A computed minibinder for an Patescibacteria response regulator domain, change by change

The target is a response regulatory domain-containing protein from the Patescibacteria group, and the binder is a minibinder of 74 residues.

Target sequence: MTKNPEKISRVILVIEDDEPTREAILWKLNKSGYQGDSAGDGIAGLEMLKQKQYSGVLLDLRMPRGDGYYFMEEKNKDQELKKVPVIVFSNFSQPEFVNRSLELGAKGYLVKAQHSVDQIVEELTNCLENGICSIDR
Starting binder sequence: NLLRRYRRAVRRARRRFRQAYRRRLRNFRRNGRRDNRDGFYEDIYELYRSYQRELEQLYQQYQQQLRRLRRRRQ

Modelled complex:
């Protein structure tokens, strides 16, 4: 086993229903030193959380089956899963979506249209490593 | 109405993004080498960035048109 920088050992679960978007985000995570897994909906995401340890979740809110709110609600019912930090990554910028996500325990909220993927990975890193999590308004 | 036109424009942009992704994926599977994966994903990343910029522009245009319509009705 190699000596690991903390960044190399981190695994992020990306929950996003749009395959090209998932692939773009996963590639950028990998180039930034993370290991990335992905799920296409909240139901699949919950199953993956039960099977593997993740440092964090990057979560889209709108998905056809098992949306992001469903994912967070179900995650919160499990004492171990609720410990895994969630950063929402969404096209929605209205306060009700942001506030709802925060009420459900999201650590951060990033609006897709306001950030490059590079910036989202940087924000993810700050949140997980330094506890400084961005909430777009 | 404005909302329906906006939603249609967003669906059209997503379709173009998905089609462009599929074309690049097919080309990569047909002609790509394992050591050329970074080039492929770099292209996908740039497609995604372009798609997101288009979505932002569409949203801003829609909001601007909504403000104009509400002002004319007052």
């Amino acid at each position: 086993m190699t000596k690991n920088p903390e960044k190399i050992s981190r695994v992020i679960l990306v929950i996003e229903d749009d395959e090209p978007t998932r692939e773009a985000i996963l590639w950028k995570l990998n180039k930034s030193g993370y290991q990335g897994d992905s799920a296409g909906d909240g139901i699949a995401g919950l199953e993956m959380l039960k099977q593997k340890q993740y440092s964090g979740v990057l979560l889209d809110l709108r998905m056809p089956r098992g949306d992001g709110y469903y994912f967070m609600e179900e995650k919160n019912k499990d004492q171990e899963l609720k410990k895994v930090p969630v950063i929402v990554f969404s096209n929605f910028s209205q306060p009700e979506f942001v506030n709802r996500s925060l009420e459900l325990g999201a650590k951060g909220y990033l609006v897709k249209a306001q950030h490059s993927v590079d910036q989202i990975v940087e924000e993810l890193t700050n949140c997980l490593e330094n506890g400084i999590c961005s909430i777009d308004r | 109405n404005l909302l329906r036109r906006y939603r249609r424009a967003v669906r059209r942009a997503r379709r173009r993004f998905r089609q462009a992704y599929r074309r690049r994926l097919r080309n990569f599977r047909r002609n790509g080498r394992r050591d050329n994966r970074d080039g492929f994903y770099e292209d996908i990343y740039e497609l995604y960035r372009s798609y997101q910029r288009e979505l932002e522009q569409l949203y801003q245009q829609y909001q601007q048109q909504l403000r104009r319509l509400r002002r004319r009705r007052q």

Both the structures and the binding outcomes described here are computed, not measured in a laboratory, so every effect on binding is a prediction.

Q: The starting design is the first best design so far. Y21 sits on the binder's helix 1. What does Y21->L do?

A: It is strongly disfavored by the calculation, and the starting design stays in place. Y21 rests against the target's P20. With leucine there, the model no longer settles on a dependable placement for the binder. Leucine is smaller and has no aromatic ring, which may weaken the hold on the proline, but this one contact hardly accounts for so large a drop.

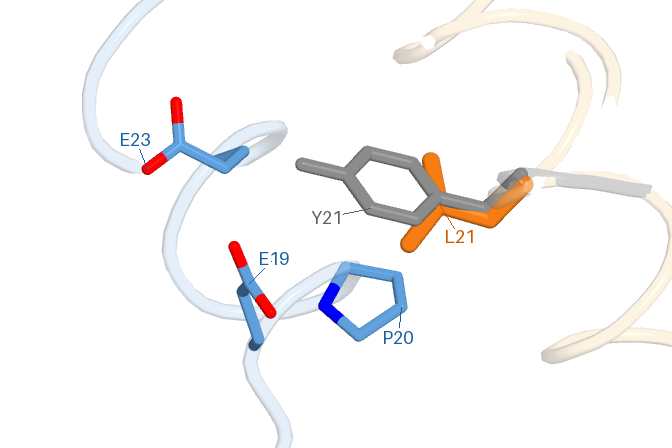
Y21->L, with the old side chain in gray, the new one in orange and the target's E19, P20 and E23 in blue; the variant is laid onto the earlier design's pose. These views use one predicted model apiece and draw its polar contacts as dashes; only those that persist from model to model count as bonds in the text.

Q: Helix 2 of the binder carries E42 and Y45. What happens with E42->F + Y45->K?

A: This variant falls far behind in the prediction, so neither change is kept. In the best design so far, E42 touches the target's W27, while Y45 lies against W27 and V117 and hydrogen-bonds to D118. The model finds no reliable pose for the variant. Lysine cannot supply the aromatic contact that tyrosine gives, a likely part of the problem, but the two changes came together and their effects can't be separated.

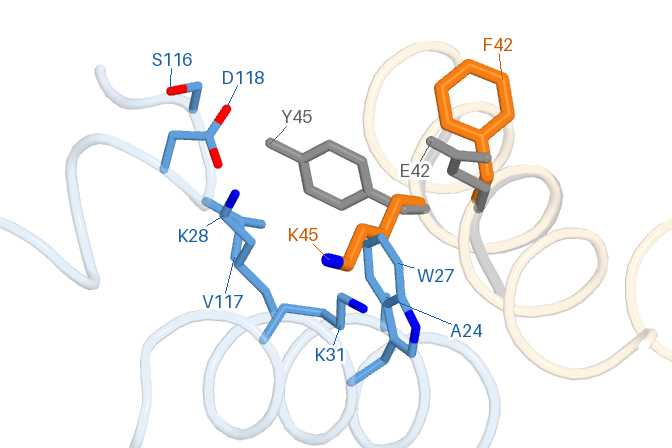
E42->F and Y45->K beside the target's A24, W27, K28, K31, S116, V117 and D118, with the variant laid onto the earlier design's pose.

Q: What about a smaller residue at 42 and a change further along helix 2: E42->S + Y59->Q?

A: The calculation sees practically no difference, and the best design so far is unchanged. S42 gives up W27 for a hydrogen bond to the target's K28. Y59 only grazes Q94, whereas Q59 hydrogen-bonds to it and also meets F92. Elsewhere, the binder's D38 gains a salt bridge with K28, I44 reaches P20, and R49 hydrogen-bonds to the backbone of A113, while F17 loses P20. The new contacts look useful, yet they bring no predicted gain, and the contacts don't say why.

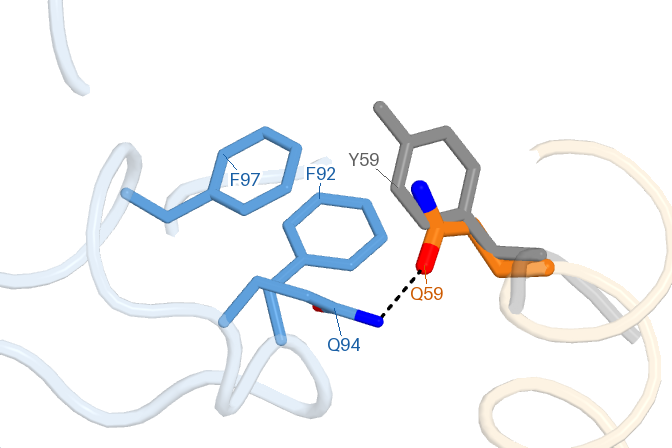
Y59->Q near the target's F92, Q94 and F97, with the old binder laid onto the new pose.

Q: D38 is one helical turn before E42. How does D38->I + E42->M fare?

A: It is predicted to impair binding severely, and the best design so far stays. D38 forms a salt bridge with the target's K31, and E42 touches W27. With both acids replaced, the model has no trustworthy pose to offer. Isoleucine has no charge to pair with a lysine, which probably hurts, though the share belonging to each change is unknown.

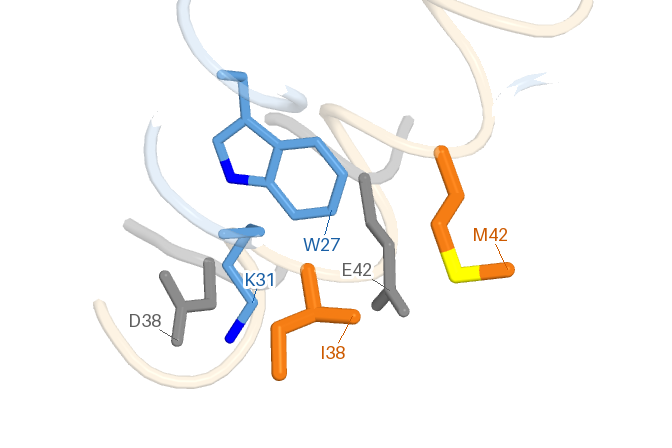
D38->I and E42->M beside the target's W27 and K31.

Q: Further along helix 2 are Q52 and E56. What does Q52->R + E56->L do?

A: The variant comes out level with the best design so far, which is kept. Q52 makes only slight contact with the target's N91, K112 and A113. R52 touches K112 more firmly and hydrogen-bonds to its backbone. L56 keeps only a trace of E56's contact with A113, the whole pose shifts, and D38 loses its salt bridge with K31. Gains and losses may simply offset each other.

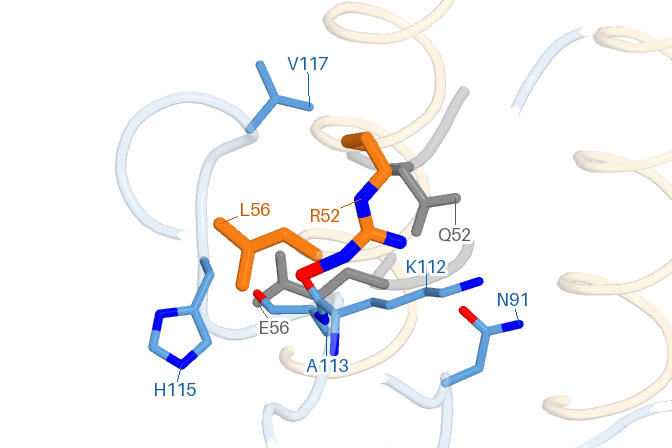
Q52->R and E56->L near the target's N91, K112, A113, H115 and V117.

Q: And if position 52 becomes small, with Q52->A alone?

A: This one comes out ahead in the prediction, and Q52->A is carried forward. The local contacts don't explain it: A52 still only brushes the target's N91 and K112. Elsewhere, the binder's F17 now touches D18 and R18 touches P20, while E42 ends up near D118, an unhelpful pairing of like charges. Perhaps the shorter side chain lets the helix sit more comfortably, but that is a guess.

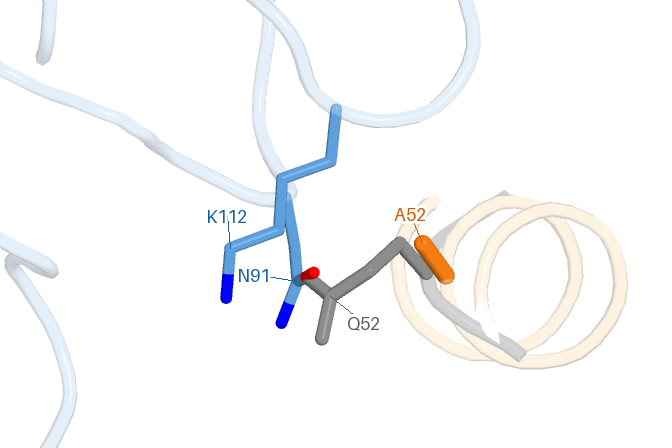
Q52->A near the target's N91 and K112, with the old binder laid onto the new pose.

Q: D38 is near the start of helix 2 and Q60 is towards its far end. What follows from D38->L + Q60->L?

A: The calculation disfavors this variant by a wide margin, and it is dropped. In the best design so far, D38 touches and hydrogen-bonds to the target's W27 and bridges to K31. L38 keeps only the contact with W27. L60 does press more closely on Q94 than Q60 did, and the binder's R53 gains A113, while R18 loses P20. Losing the charged and polar links at 38 is a plausible cause, but L60 may also contribute.

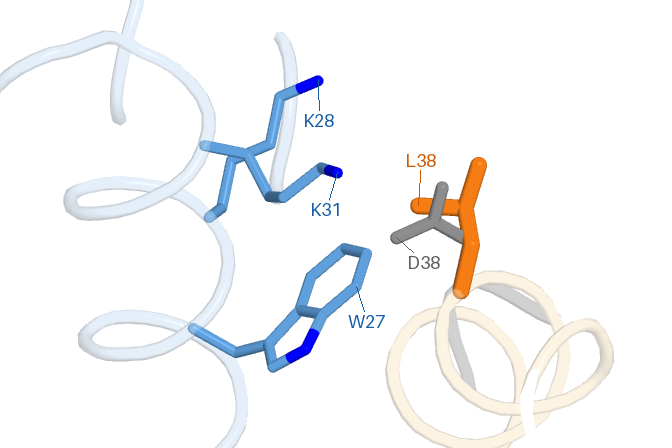
D38->L beside the target's W27, K28 and K31.

Q: What if the acid at 38 is kept but lengthened, in D38->E + L55->K?

A: There is no real change in the prediction, and the best design so far remains. E38 still touches the target's W27 but loses the hydrogen bond to it, and its salt bridge moves from K31 to K28. It also comes close to D118, another acid. K55 grazes N91 and no longer reaches F92. Elsewhere, the binder's Y48 gains F89 and A52 gains K112. Keeping a negative charge near the lysines may be what holds this variant level.

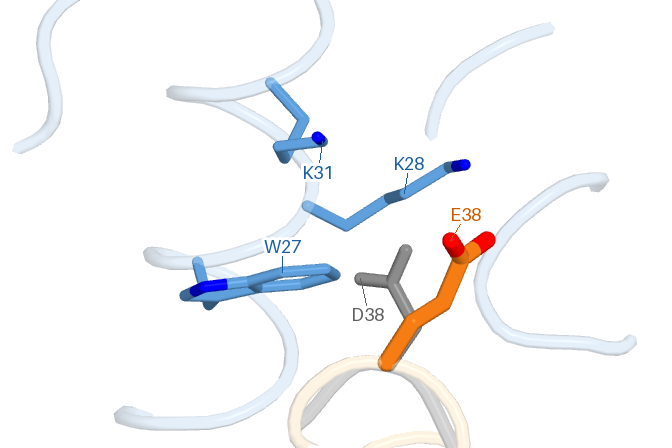
D38->E beside the target's W27, K28 and K31.

Q: Y45 sits in the middle of helix 2. What does the larger aromatic do in Y45->W?

A: Y45->W is predicted to improve binding and joins Q52->A in the best design so far. Y45 touches the target's F89, S116 and V117. W45 keeps all three, adds T21, I25, K112 and I120, and hydrogen-bonds to the backbone of H115. The binder's Y48 loses D18. Tryptophan's greater nonpolar surface probably suits a patch containing I25, V117 and I120.

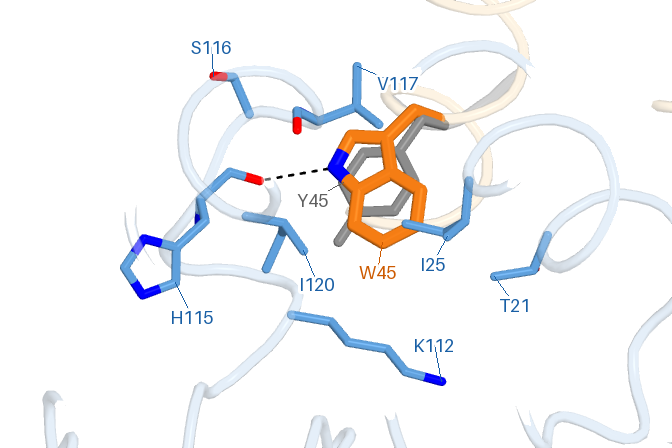
Y45->W among the target's T21, I25, K112, H115, S116, V117 and I120.

Q: Two acids on helix 2 change next. How does E42->Y + E56->D do?

A: The calculation favors this variant, and both changes are carried forward. E42 lies near the target's D118, like charge facing like. Y42 instead hydrogen-bonds to D118 and touches it along with W27 and V117. D56 keeps E56's hydrogen bonds to S93 and its backbone, and adds one to Q94 and contact with F92. The binder's R37 loses W27. Removing the charge clash at 42 is a reasonable explanation, though D56 may share the credit.

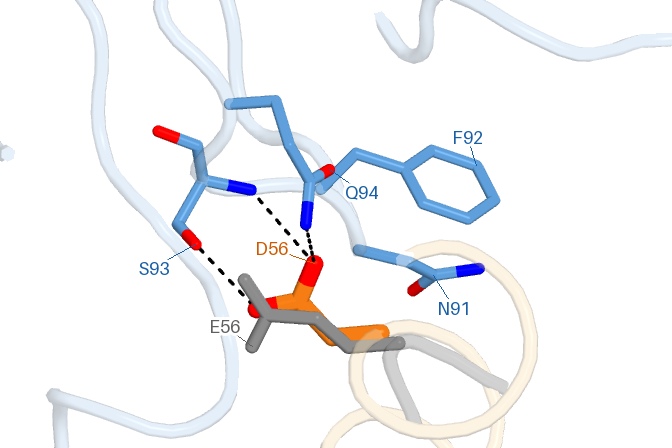
E56->D near the target's N91, F92, S93 and Q94.

Q: What happens when two tyrosines are replaced, in Y21->I + Y42->A?

A: This variant comes out behind in the prediction and is not kept. I21 still touches the target's P20, but A42 has no lasting contact, where Y42 met W27, V117 and D118. The binder's F17 loses P20, R18 loses its salt bridge with D18, and D38 loses contact with W27. R37 gains W27, and Y48 gains a contact and a hydrogen bond to E16. Alanine is too small to replace tyrosine's contacts, a likely factor, but I21 may matter too.

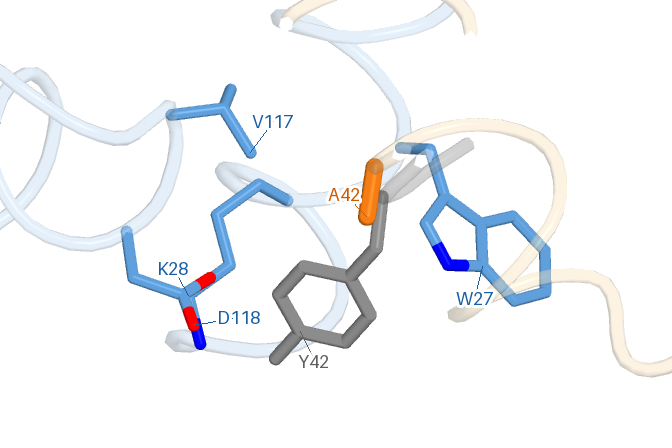
Y42->A beside the target's W27, K28, V117 and D118.

Q: W45 and R53 both lie on helix 2. What does W45->H + R53->K do?

A: It is predicted to impair binding greatly, so the best design so far stands. W45 has broad contact with the target's T21, I25, F89, K112, S116, V117 and I120, plus its hydrogen bond to the backbone of H115. R53 merely grazes A113. The model gives no dependable pose for the variant. Histidine is smaller and more polar than tryptophan, so it probably fills this patch poorly, though K53 can't be ruled out as a contributor.

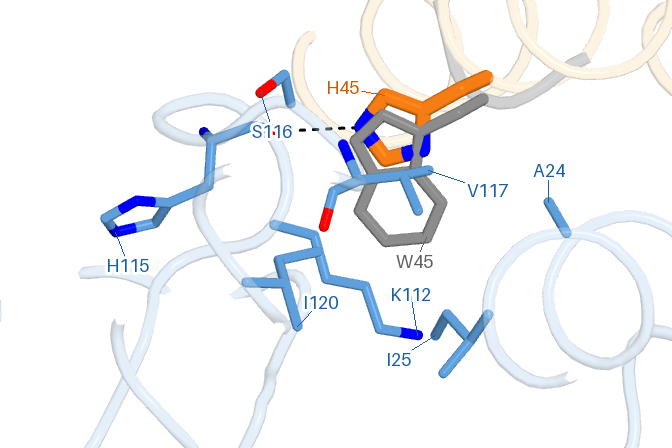
W45->H among the target's A24, I25, K112, H115, S116, V117 and I120.

Q: R49 is one turn after W45. What is the effect of R49->Y alone?

A: The variant lands far behind in the prediction and is set aside. R49 touches the target's A113 and H115 and hydrogen-bonds to the backbone of both. Y49 keeps the links to A113 but loses those to H115. Around it, the binder's W45 loses K112, A52 loses N91 and D56 loses F92. Tyrosine lacks arginine's positive charge and long, flexible chain, which may be why it can't serve both sites.

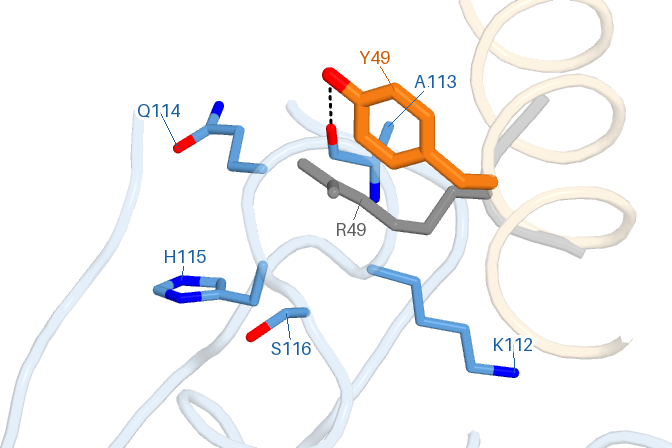
R49->Y near the target's K112, A113, Q114, H115 and S116.

Q: Y41 faces the target from the first half of helix 2. What does Y41->Q do?

A: Y41->Q is disfavored by the calculation, and the tyrosine stays. Y41 touches the target's E23, A24 and W27, and Q41 keeps only W27. Glutamine has no aromatic ring and is more polar, so it probably makes a poorer partner for this surface.

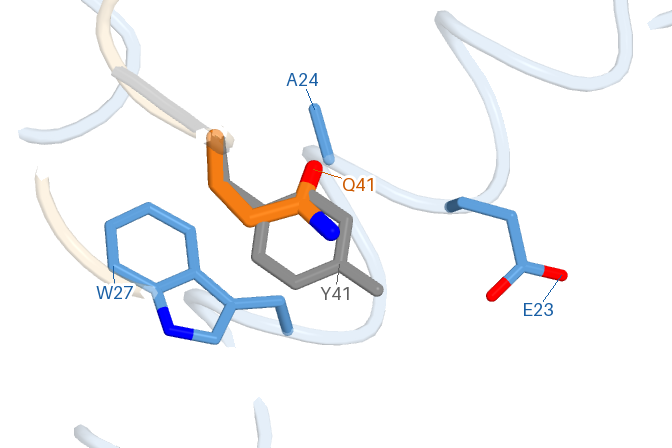
Y41->Q beside the target's E23, A24 and W27.

Q: One change on each helix comes next. How does R14->G + R49->E turn out?

A: Very poorly in the prediction, and neither change is kept. R14 only skims the target's D18, and G14 has no lasting contact. E49 loses everything R49 had: the contacts with A113 and H115 and the hydrogen bonds to their backbones. The binder's A52 also loses N91. Since R49->Y alone also did badly, losing the arginine is the likelier cause, but R14->G isn't cleared.

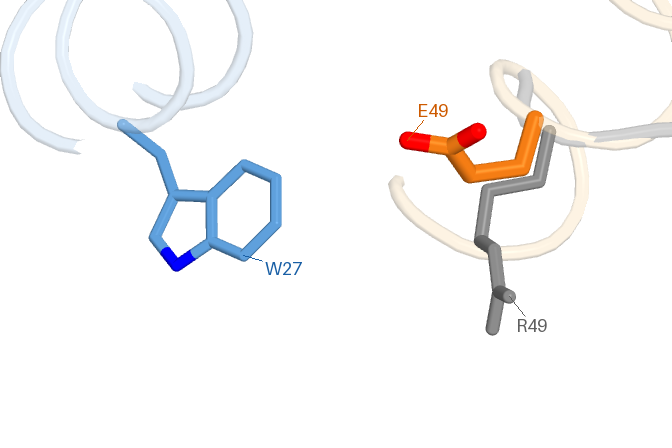
R49->E near the target's W27, with the old binder laid onto the new pose.

Q: What if a hydroxyl is added on helix 1 and another removed on helix 2, in F17->Y + Y42->F?

A: The two designs are about even in the prediction, so the best design so far stays. Y17 gains a hydrogen bond to the target's D18 and keeps contact with it, but loses P20. F42 loses the hydrogen bond to D118 and has no steady contact of its own. The binder's R37 gains W27 and Y48 gains N91. A polar link won at one end may offset one lost at the other.

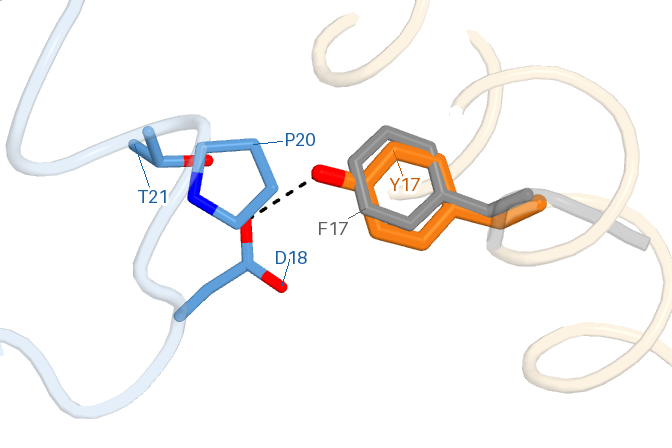
F17->Y beside the target's D18, P20 and T21.

Q: F17->Y comes up again, now with a change on helix 2. What does F17->Y + Y48->V do?

A: The pair comes out ahead in the prediction, and both changes are carried forward. Y17 hydrogen-bonds to the target's D18 and this time touches both D18 and P20. V48 gives up Y48's contact with K112 and its hydrogen bonds to N91 and K112, but keeps T21 and gains P20. The binder's R18 loses its salt bridge with D18. Valine's small nonpolar side chain may suit P20, yet the variant doesn't show which change brings the gain.

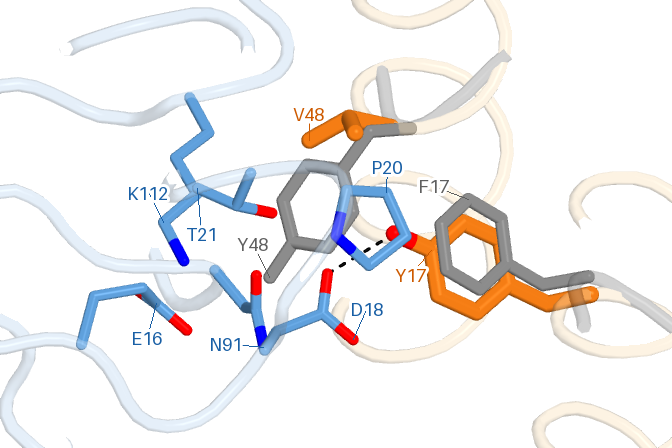
F17->Y and Y48->V near the target's E16, D18, P20, T21, N91 and K112.

Q: Positions 42 and 45 change together once more. What does Y42->F + W45->E do?

A: It is predicted to impair binding, and neither change is kept. F42 has no steady contact with the target. E45 touches only V117 and sits near D118, acid beside acid. The binder's D38 loses contact with W27, and R49 loses its hydrogen bonds to the backbones of A113 and H115. R37 gains W27, and A52 gains K112 and A113. Swapping a large aromatic for a charge in this patch is the probable trouble, though F42 may add to it.

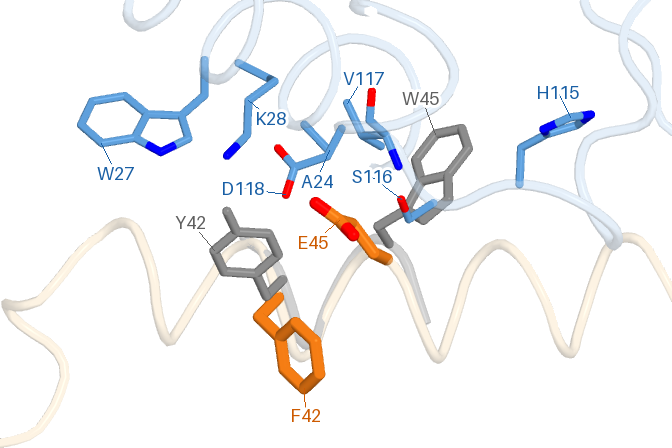
Y42->F and W45->E near the target's A24, W27, K28, H115, S116, V117 and D118.

Q: Position 41 returns with a charged residue. What does Y41->K do?

A: The calculation disfavors it heavily, and Y41 stays. The tyrosine's contacts with the target's E23, A24 and W27 have no dependable replacement, because the model can't place this variant with confidence. Like glutamine, lysine lacks the aromatic ring, which fits both results at this position.

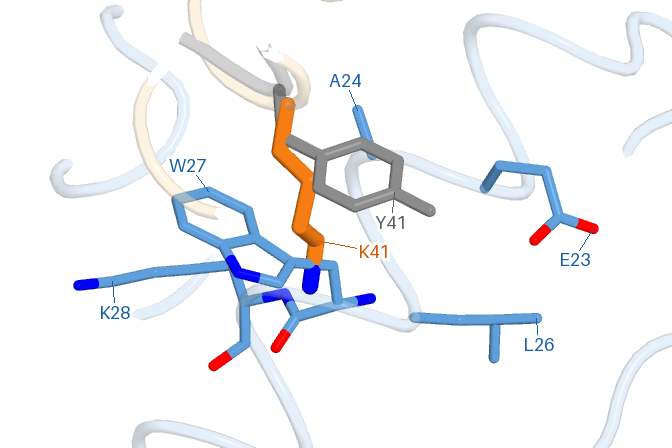
Y41->K near the target's E23, A24, L26, W27 and K28, with the variant laid onto the earlier design's pose.

The overall best is therefore the variant that brought in F17->Y + Y48->V, on top of Q52->A, Y45->W, E42->Y and E56->D. It is predicted to bind far better than the starting design.

Final binder sequence: NLLRRYRRAVRRARRRYRQAYRRRLRNFRRNGRRDNRDGFYYDIWELVRSYARELDQLYQQYQQQLRRLRRRRQ

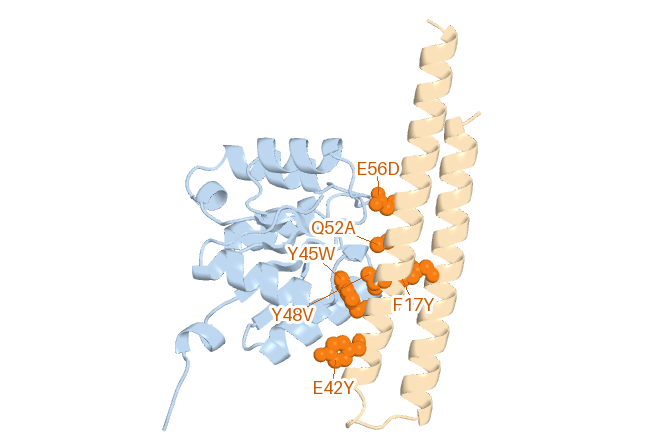
The whole final complex, with the target in pale blue, the binder in pale orange and the side chains that differ from the start as orange spheres.

What does this target want from a binder? The predictions favor a helix that lays large aromatics across the target's W27 and V117 region. Position 45 is the clearest case: tryptophan beats tyrosine there, while variants with lysine, histidine or glutamate all fall behind, each alongside a second change. Position 41 wants tyrosine, since glutamine and lysine each do worse on their own. Tyrosine also looks good at 42, where it meets D118 without a charge clash, although its gain arrived together with E56->D.

Around these aromatics, charge has to match. An acid at 38 suits the target's K28 and K31: aspartate and glutamate come out about level, while variants with isoleucine or leucine do far worse, again in company. Arginine at 49 holds the backbone of A113 and H115, and tyrosine alone is a poor substitute. Acids placed near D118 are best avoided.

At the edges, keep tyrosine at 21, since leucine alone is costly. Tyrosine at 17 and valine at 48 are favored as a pair, with their separate shares unknown. Alanine at 52 is favored by itself, though its contacts don't reveal why. Aspartate at 56 reaches S93 and Q94, but its own contribution is untested.